# Antibody Fv substitutions against quinol monooxygenase YgiN

The target is quinol monooxygenase YgiN from Saccharopolyspora: MNEVALMWEVRVVPGEQHRLLDWAREHAVPAVRAAGCRDVRLYRSEQQRVVLIAHFAAAEAPVLPEPPPHLAARPPHQWTFDRVL

The starting Fv, numbered sequentially along each chain: VH: EVQLVQSGAEVKKPGESLKISCKGSGYRFSRYPIGWVRQMPGKGLEWMGIIAPSQSLIRYSPSFQGQVTISADKSISTAYLQWSSLKASDTAMYYCARNDGQGWLRDGLAYWGQGTLVTVSS VL: QSVLTQPPSVSGAPGQRVTISCTGSSSNIGAYYWVHWYQQLPGTAPKLLIYGNDDRPSGVPDRFSGSKSGTSASLAITGLQSEDEADYYCQSYDDSLDAKVFGGGTKLTVL

The two are predicted to dock like this:
């Protein structure tokens, strides 16, 4: 099984985490679902990060849309990982 | 461990074609966009364009649209910058540079090749 | 005519603080896009110095710092050392050009 994990991470501007989470629910989550993910989960940390993790069977993970720049302290990052276990 | 290794210096005459290369190693080449930056002698850095190899997507700076061709060969982890007809004003150092992550135009350029000096003179 | 404007040169004595400005517009820094800084030592390729306004990549000393406000960004160097003598470039994204854009570069001379 050639599963790929997509990890998408945004460091959020202080005070904007709610807005970034709302954006991710409205735009990032539908984007990974439209690309055929097997599942998607959205996380936050107390250090003002928002993380999306989604799994894809054999399909290539998509490049996600970028949030409004005023919500992110840094450019959003994404990475892909091959499953090894 | 991410490395970008560029082809060697070139001395050319106006009107000649040229294709220079940038080979990426230490990472999954097709997953990271890679761009090209020109530096004319004694001048600053100029962003030329970028390619996302897995999607075969290319974006040129408006200043360079139609002036060069950017391409990649994923099977050998190599990006290319290409001129069909060189001009003396193409004399410059050319760098390839990779984004920090797998984003597109808004990311920073975290890894740089050593540069390819192109000299175009009669 | 760089999209982002930097002073052509700055100088300082060892141990002093210098700043390098990077002035943009409403289509780049003023639209909240991030500013990255690069150091180019003589005869070498550029190196990412500051990522995303103020983040230092591993190996960059904490005497280098970045900030952004309004349409401008600033690189500060404290405790100036002779090895800091280099060219410095800011870089961002411009949404009207739909392109990465660089500043014109600033030559830092250590006296």
């Amino acid at each position: 099984m050639n599963e790929v994990a997509l990890m998408w991470e945004v460091r959020v501007v202080p005070g904007e985490q709610h807005r970034l989470l709302d954006w991710a629910r409205e735009h990032a989550v539908p984007a990974v679902r439209a690309a055929g993910c097997r599942d998607v989960r959205l996380y936050r940390s107390e250090q003002q990060r928002v993380v999306l993790i989604a799994h894809f069977a054999a399909a290539e993970a998509p490049v996600l849309p970028e949030p409004p720049p005023h919500l992110a302290a840094r450019p959003p990052h994404q990475w892909t990982f091959d499953r090894v276990l | 461990e991410v490395q970008l290794v560029q082809s060697g210096a070139e001395v050319k005459k106006p009107g000649e074609s040229l294709k220079i290369s940038c080979k990426g190693s230490g990472y999954r080449f097709s997953r990271y966009p890679i761009g090209w930056v020109r530096q004319m002698p004694g001048k600053g850095l100029e962003w030329m364009g970028i390619i996302a190899p897995s999607q075969s997507l290319i974006r040129y700076s408006p200043s360079f649209q139609g002036q060069v061709t950017i391409s990649a060969d994923k099977s050998i982890s190599t990006a290319y910058l290409q001129w069909s007809s060189l001009k003396a004003s193409d004399t410059a150092m050319y760098y390839c540079a990779r984004n920090d992550g797998q984003g597109w135009l808004r990311d920073g350029l975290a890894y740089w090749g050593q540069g390819t000096l192109v000299t175009v003179s009669s | 005519q760089s999209v982002l404007t930097q002073p052509p040169s700055v100088s300082g004595a060892p141990g002093q603080r210098v700043t390098i400005s990077c002035t943009g517009s409403s289509s780049n820094i003023g639209a909240y896009y991030w500013v990255h800084w690069y150091q180019q030592l003589p005869g070498t390729a550029p190196k990412l110095l500051i990522y995303g306004n103020d983040d230092r990549p591993s190996g960059v000393p904490d005497r280098f710092s970045g900030s952004k406000s309004g349409t401008s960004a600033s690189l500060a160097i404290t405790g100036l050392q002779s090895e800091d003598e280099a060219d410095y470039y800011c870089q961002s994204y411009d949404d009207s050009l739909d392109a990465k854009v660089f500043g014109g570069g600033t030559k830092l001379t250590v006296l």

All structures and effects here come from computed predictions, not measurements.

## Light-chain p.Tyr51Lys and p.Trp34Tyr, tested separately

### Light-chain p.Trp34Tyr

Light-chain p.Trp34Tyr is a large predicted loss for binding. This framework tryptophan lies across a target loop, touching Pro69 and the stretch from Ala72 to Pro76, and hydrogen bonds to the backbone of Ala72 and Ala73. The tyrosine variant cannot be placed reliably on the target, so there are no new contacts to read. A single ring probably covers this proline-rich surface less well than the broad indole.

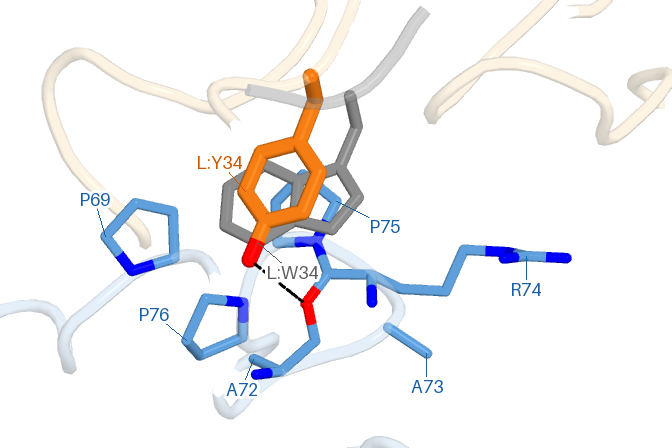
Light-chain p.Trp34Tyr, with the old side chain gray, the new one orange, and target Pro69 and Ala72 through Pro76 blue. The close-ups each come from a single predicted structure, whose polar contacts are dashed; a bond that most other predictions lack is treated as absent in the text.

### Light-chain p.Tyr51Lys

Introduce light-chain p.Tyr51Lys and what you get is a steep decline in predicted binding. In CDR-L2, the tyrosine rests against target Pro75 and His77 and hydrogen bonds to that histidine. No dependable complex emerges with lysine. A flexible, charged side chain is presumably a poor replacement for a flat ring, especially near the positive target Arg74.

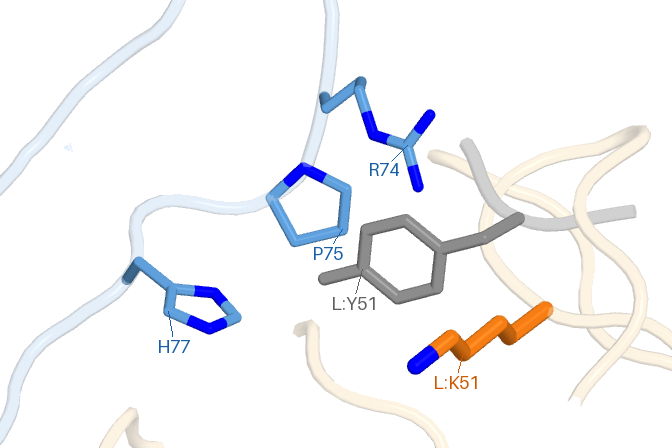
Light-chain p.Tyr51Lys with target Arg74, Pro75 and His77.

## Heavy-chain p.Arg106Gly / light-chain p.Tyr32Thr

Incorporating heavy-chain p.Arg106Gly / light-chain p.Tyr32Thr is expected to reduce affinity sharply. The CDR-H3 arginine forms a salt bridge with target Glu66, while the CDR-L1 tyrosine covers target Pro69 and His70. Both replacements remove side-chain bulk used in those contacts, but the modelled complex is uncertain and neither can be blamed individually.

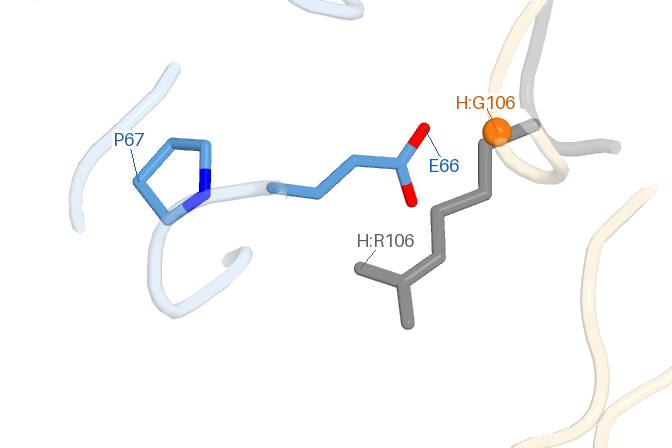
Heavy-chain p.Arg106Gly with target Glu66 and Pro67.

## Heavy-chain p.Arg106Tyr / light-chain p.Tyr33Asn

Heavy-chain p.Arg106Tyr / light-chain p.Tyr33Asn is a large gain for modelled binding. The salt bridge to target Glu66 goes, but the new tyrosine lies against Glu66, Pro69 and Pro76. Its hydroxyl bonds to the backbone of target Pro67, and its own backbone bonds to Glu66. Light-chain Asn33 keeps the contact with target Pro69.

Elsewhere, heavy-chain Ser30, Tyr32 and Ala52 pick up target Glu60, Trp79 and Val63, respectively. Hydrogen bonds disappear from heavy-chain Asp100 to target His77, heavy-chain Gln102 to target Gln78, and light-chain Trp34 to target Ala72. An aromatic ring among prolines is a plausible source of the gain, though the substitutions are not tested apart. Both enter the working design.

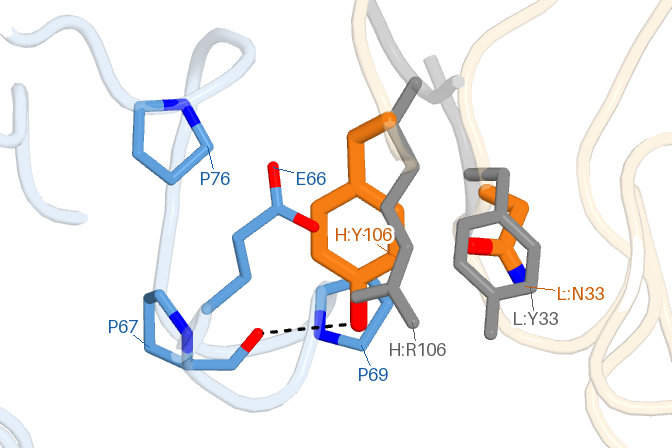
Heavy-chain p.Arg106Tyr / light-chain p.Tyr33Asn with target Glu66, Pro67, Pro69 and Pro76.

## Light-chain p.Tyr32Phe

Put light-chain p.Tyr32Phe into that working design and you get a large decline in predicted binding. Tyrosine touches both target Pro69 and His70, whereas phenylalanine keeps only His70. Light-chain Trp34 also loses target Pro76. Although the hydroxyl shows no hydrogen bond to the target, it may help seat the ring against this loop.

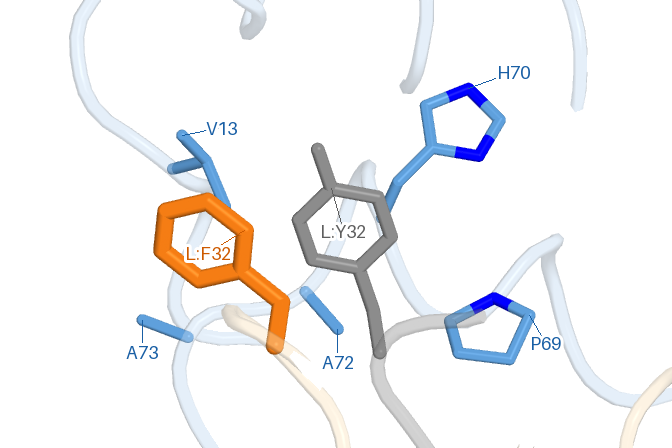
Light-chain p.Tyr32Phe with target Pro69, His70, Ala72 and Ala73.

## Heavy-chain p.Gly103Ser

Adding heavy-chain p.Gly103Ser is predicted to reduce affinity greatly. This CDR-H3 glycine only grazes target Val63, Glu66 and Gln78. Serine adds a hydrogen bond to the backbone of target Pro76, and bonds to target Gln78 and His77 appear elsewhere. However, heavy-chain Trp104 loses its packing against target Glu66, heavy-chain Tyr106 loses its backbone bond there, and heavy-chain Ala52 leaves target Val63. The loop seems to pay for its new bonds with a poorer fit around Glu66.

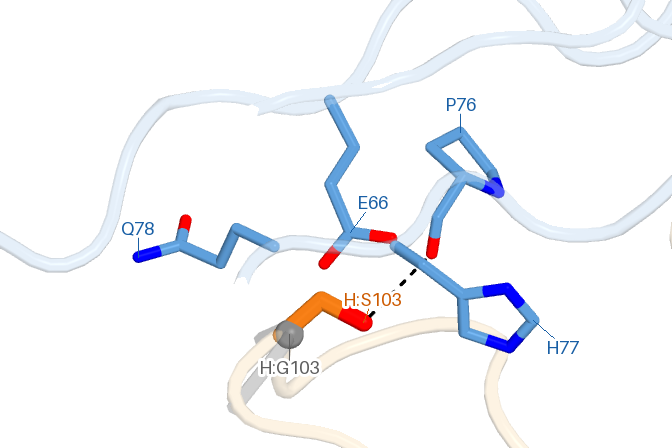
Heavy-chain p.Gly103Ser with target Glu66, Pro76, His77 and Gln78.

## Heavy-chain p.Asp100Tyr

Heavy-chain p.Asp100Tyr is a major loss for computed binding. In the working design, this CDR-H3 aspartate only brushes target Trp79, and tyrosine does little more at target His77. Meanwhile, heavy-chain Tyr106 loses its bond to the target Pro67 backbone. The added bulk may disturb the loop without finding a surface of its own.

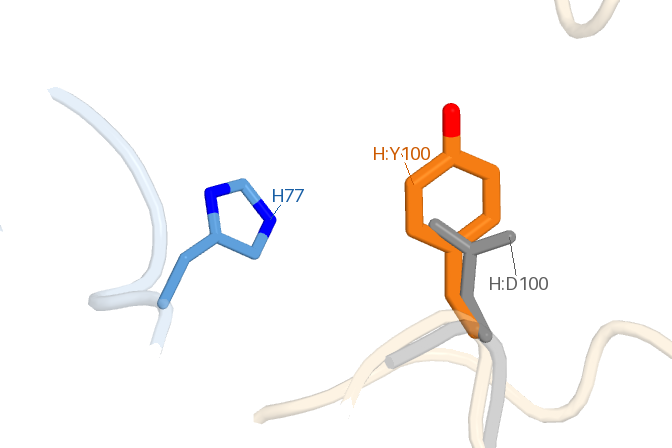
Heavy-chain p.Asp100Tyr with target His77.

## Light-chain p.Gly52Trp

Introduce light-chain p.Gly52Trp and predicted binding falls a long way. The CDR-L2 glycine has no consistent target contact. Tryptophan reaches target Pro75, and heavy-chain Pro33 gains target Val63, but light-chain Trp34 and heavy-chain Tyr106 lose their bonds to the target backbone. Target Glu66 also loses its packing with heavy-chain Trp104 and ends up near the similarly charged heavy-chain Asp107. Making room for the indole probably shifts the wider interface.

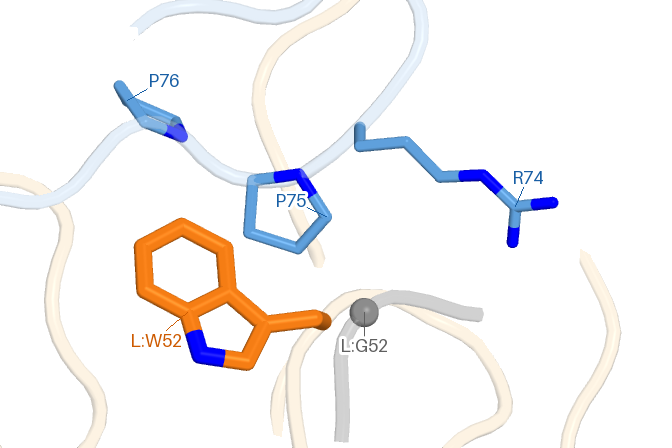
Light-chain p.Gly52Trp with target Arg74, Pro75 and Pro76.

## Heavy-chain p.Ser54Arg

Incorporating heavy-chain p.Ser54Arg is expected to reduce affinity. The CDR-H2 serine sits against target Glu60. Arginine extends that contact to Ala61 and Val63 and hydrogen bonds to the target backbone at Ala61 and Pro62. However, heavy-chain Tyr106 again loses its bond to target Pro67, which may outweigh these local additions.

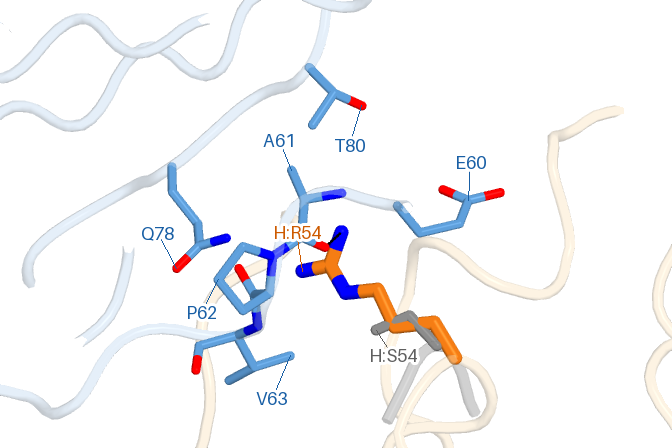
Heavy-chain p.Ser54Arg with target Glu60, Ala61, Pro62 and Val63.

## Heavy-chain p.Leu105Ser / light-chain p.Lys100Val

Heavy-chain p.Leu105Ser / light-chain p.Lys100Val is a large predicted loss for binding. The CDR-H3 leucine bonds to target Glu66 through its backbone, and the CDR-L3 lysine has no stable target contact. The variant gives no trustworthy complex. Since serine could in principle make the same backbone bond, the contacts do not explain the loss.

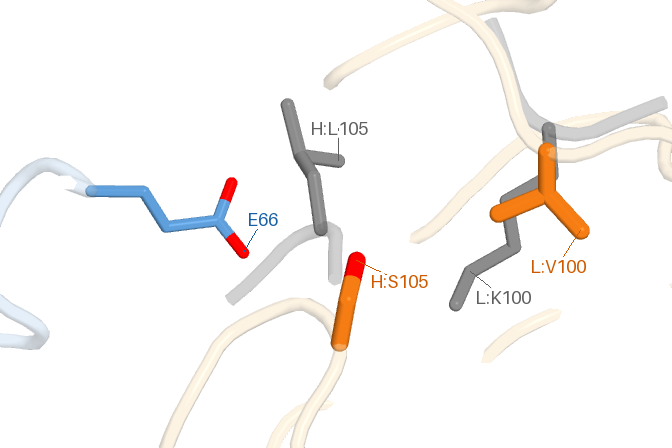
Heavy-chain p.Leu105Ser / light-chain p.Lys100Val with target Glu66.

## Heavy-chain p.Gly103Ser / light-chain p.Tyr32Gly

Combine heavy-chain p.Gly103Ser / light-chain p.Tyr32Gly and what you get is a severe decline in modelled binding. The light-chain substitution removes the ring covering target Pro69 and His70, while the serine has already fared badly alone in this working design. Either could contribute, and the variant's placement is too uncertain to say more.

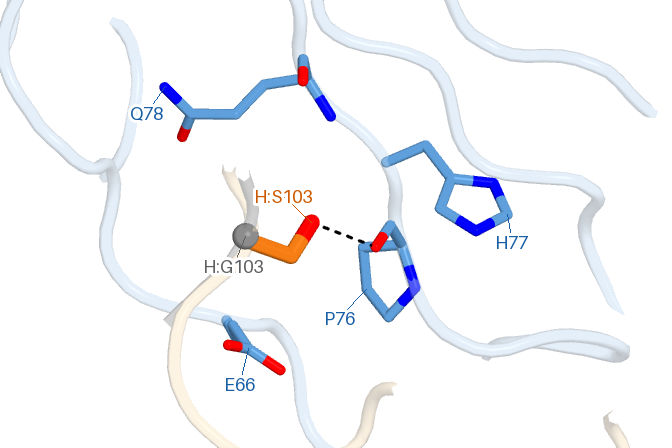
Heavy-chain p.Gly103Ser with target Glu66 and Pro76 through Gln78.

## Light-chain p.Trp34Arg

Incorporating light-chain p.Trp34Arg is predicted to cut affinity sharply. The tryptophan still spans target Pro69 and Ala72 through Pro76, bonding to the Ala73 backbone. Arginine is also large and can donate hydrogen bonds, yet it yields no reliable complex. Together with the tyrosine result, this suggests the site needs the indole's wide, largely nonpolar face.

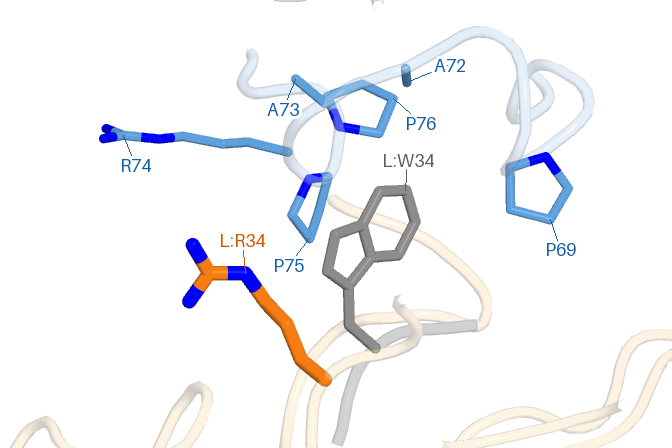
Light-chain p.Trp34Arg with target Pro69 and Ala72 through Pro76.

## Heavy-chain p.Ser54Ile / light-chain p.Ala31Ser

Heavy-chain p.Ser54Ile / light-chain p.Ala31Ser is a loss for predicted binding. Isoleucine keeps the contact with target Glu60, and light-chain position 31 only skims target Pro69 before and after. The hydrogen bond from heavy-chain Ser30 to Glu60 disappears. A branched hydrophobic group may suit that acidic spot poorly, though the light-chain change could also matter.

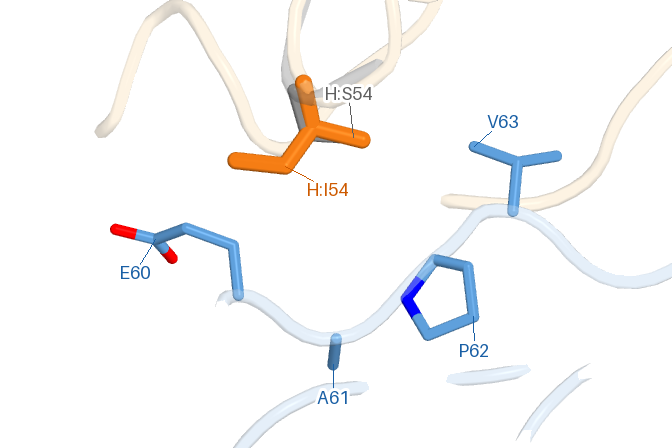
Heavy-chain p.Ser54Ile with target Glu60 through Val63.

## Heavy-chain p.Leu105Gly

Introduce heavy-chain p.Leu105Gly and you get a large drop in computed binding. The backbone bond to target Glu66 survives, heavy-chain Pro33 gains target Val63, and light-chain Tyr51 gains a bond to target His77. These contacts do not account for the result. Leucine may help hold CDR-H3 in shape, a job flexible glycine would do poorly.

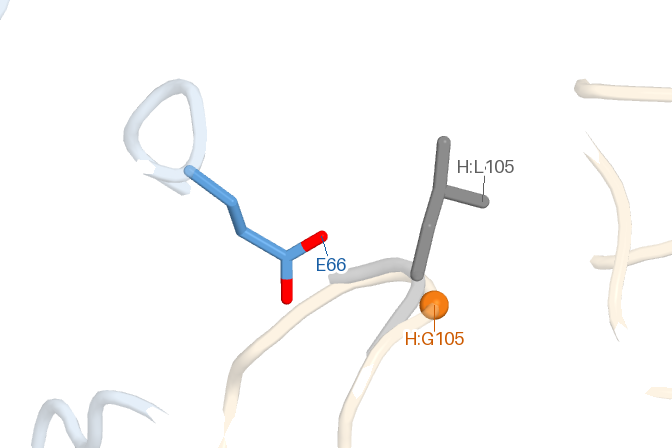
Heavy-chain p.Leu105Gly with target Glu66.

## Heavy-chain p.Gly101Asn

Incorporating heavy-chain p.Gly101Asn is expected to boost affinity. Where the CDR-H3 glycine hardly reaches target Trp79, asparagine fits against both His77 and Trp79. Neighbouring heavy-chain Gln102 regains its backbone-to-backbone bond with target Gln78, although light-chain Trp34 loses target Pro76. A modest side chain apparently fills space along the target strand and helps the loop pair with it. This substitution joins the working design.

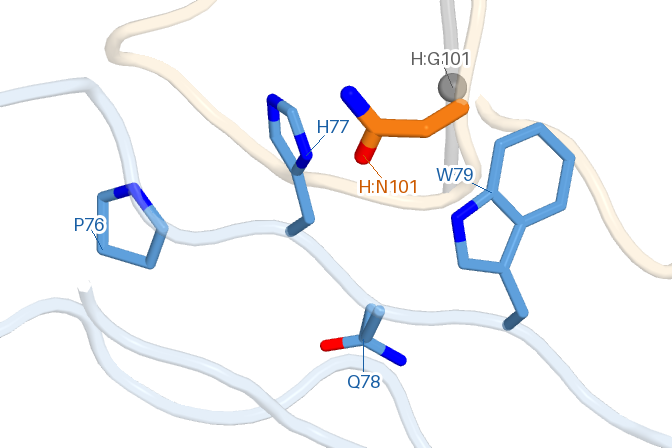
Heavy-chain p.Gly101Asn with target Pro76 through Trp79.

## Heavy-chain p.Gly103Ser alongside Asn101

With heavy-chain Asn101 present, heavy-chain p.Gly103Ser is predicted to be roughly binding-neutral. Glycine lightly touches target Gln78, and serine makes only glancing contacts with target Val63, Glu66 and Pro76 through Gln78. Heavy-chain Asp107 gains target Pro75 and His77, and heavy-chain Pro33 gains target Val63. This time the Glu66 contacts survive, perhaps because the asparagine steadies the loop. The working design keeps glycine.

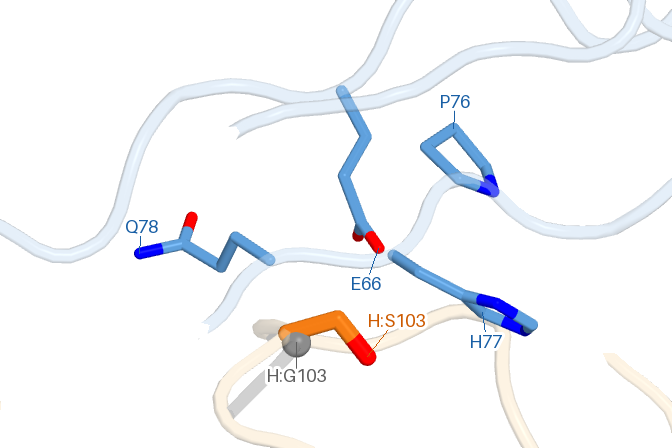
Heavy-chain p.Gly103Ser with target Glu66, Pro76, His77 and Gln78.

## Heavy-chain p.Asp100Trp / p.Tyr106Trp

Introduce heavy-chain p.Asp100Trp / p.Tyr106Trp and the result is a steep decline in predicted binding. Position 100 still only brushes target Trp79. The tryptophan at 106 lies against target Glu66, Pro67 and Pro69 and keeps its backbone bond to Glu66, but lacks tyrosine's bond to Pro67. Heavy-chain Trp104 loses its packing against target Glu66, and light-chain Trp34 its bond to target Ala73. Crowding from either new indole is a possible cause.

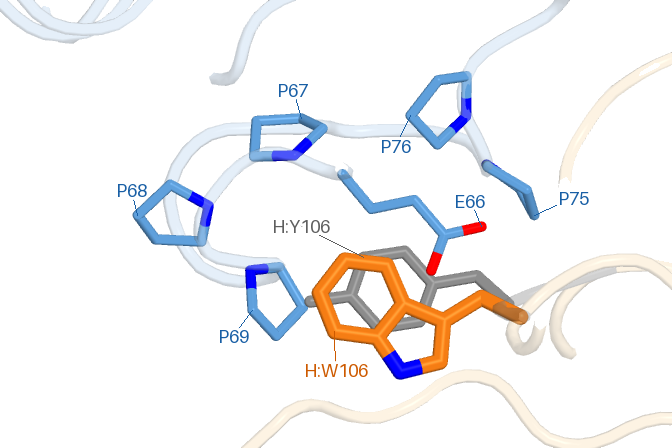
Heavy-chain p.Tyr106Trp with target Glu66 through Pro69, Pro75 and Pro76.

## The final design and what YgiN wants

The best design carries heavy-chain p.Gly101Asn / p.Arg106Tyr and light-chain p.Tyr33Asn, and is predicted to bind far better than the starting Fv.

Its sequence is: VH: EVQLVQSGAEVKKPGESLKISCKGSGYRFSRYPIGWVRQMPGKGLEWMGIIAPSQSLIRYSPSFQGQVTISADKSISTAYLQWSSLKASDTAMYYCARNDNQGWLYDGLAYWGQGTLVTVSS VL: QSVLTQPPSVSGAPGQRVTISCTGSSSNIGAYNWVHWYQQLPGTAPKLLIYGNDDRPSGVPDRFSGSKSGTSASLAITGLQSEDEADYYCQSYDDSLDAKVFGGGTKLTVL

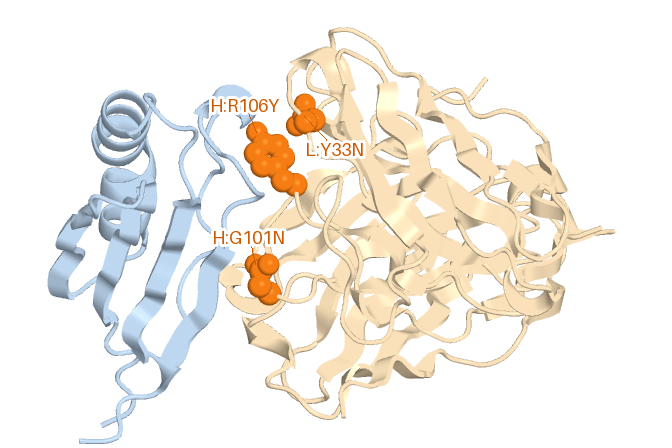
The final complex, with the target pale blue, the binder pale orange, and side chains that differ from the start as orange spheres.

The predictions favor aromatic faces against the target's proline-rich loop. On the light chain, that means tryptophan at 34 and tyrosine at 32 and 51, with Asp54 and Asp55 pairing with target Arg74. At heavy-chain 106, they favor a tyrosine that can bond to the target Pro67 backbone, a preference seen together with light-chain Asn33.

Along the target strand from His77 to Thr80, they favor a compact asparagine at heavy-chain 101, next to the backbone pairing of Gln102. Heavy-chain Arg28 and Arg31 meet target Asp82, though these salt bridges, like those to Arg74, are untested. The backbone of heavy-chain 104 to 106 holds target Glu66, and leucine is preferred at 105.

The predictions argue against bulky aromatics at heavy-chain 100 or light-chain 52, and favor keeping serine at heavy-chain 54. Glycine is the safer choice at heavy-chain 103, where serine is tolerated only alongside Asn101. Above all, they discourage adding contacts at the expense of the existing fit around target Glu66 and Pro67.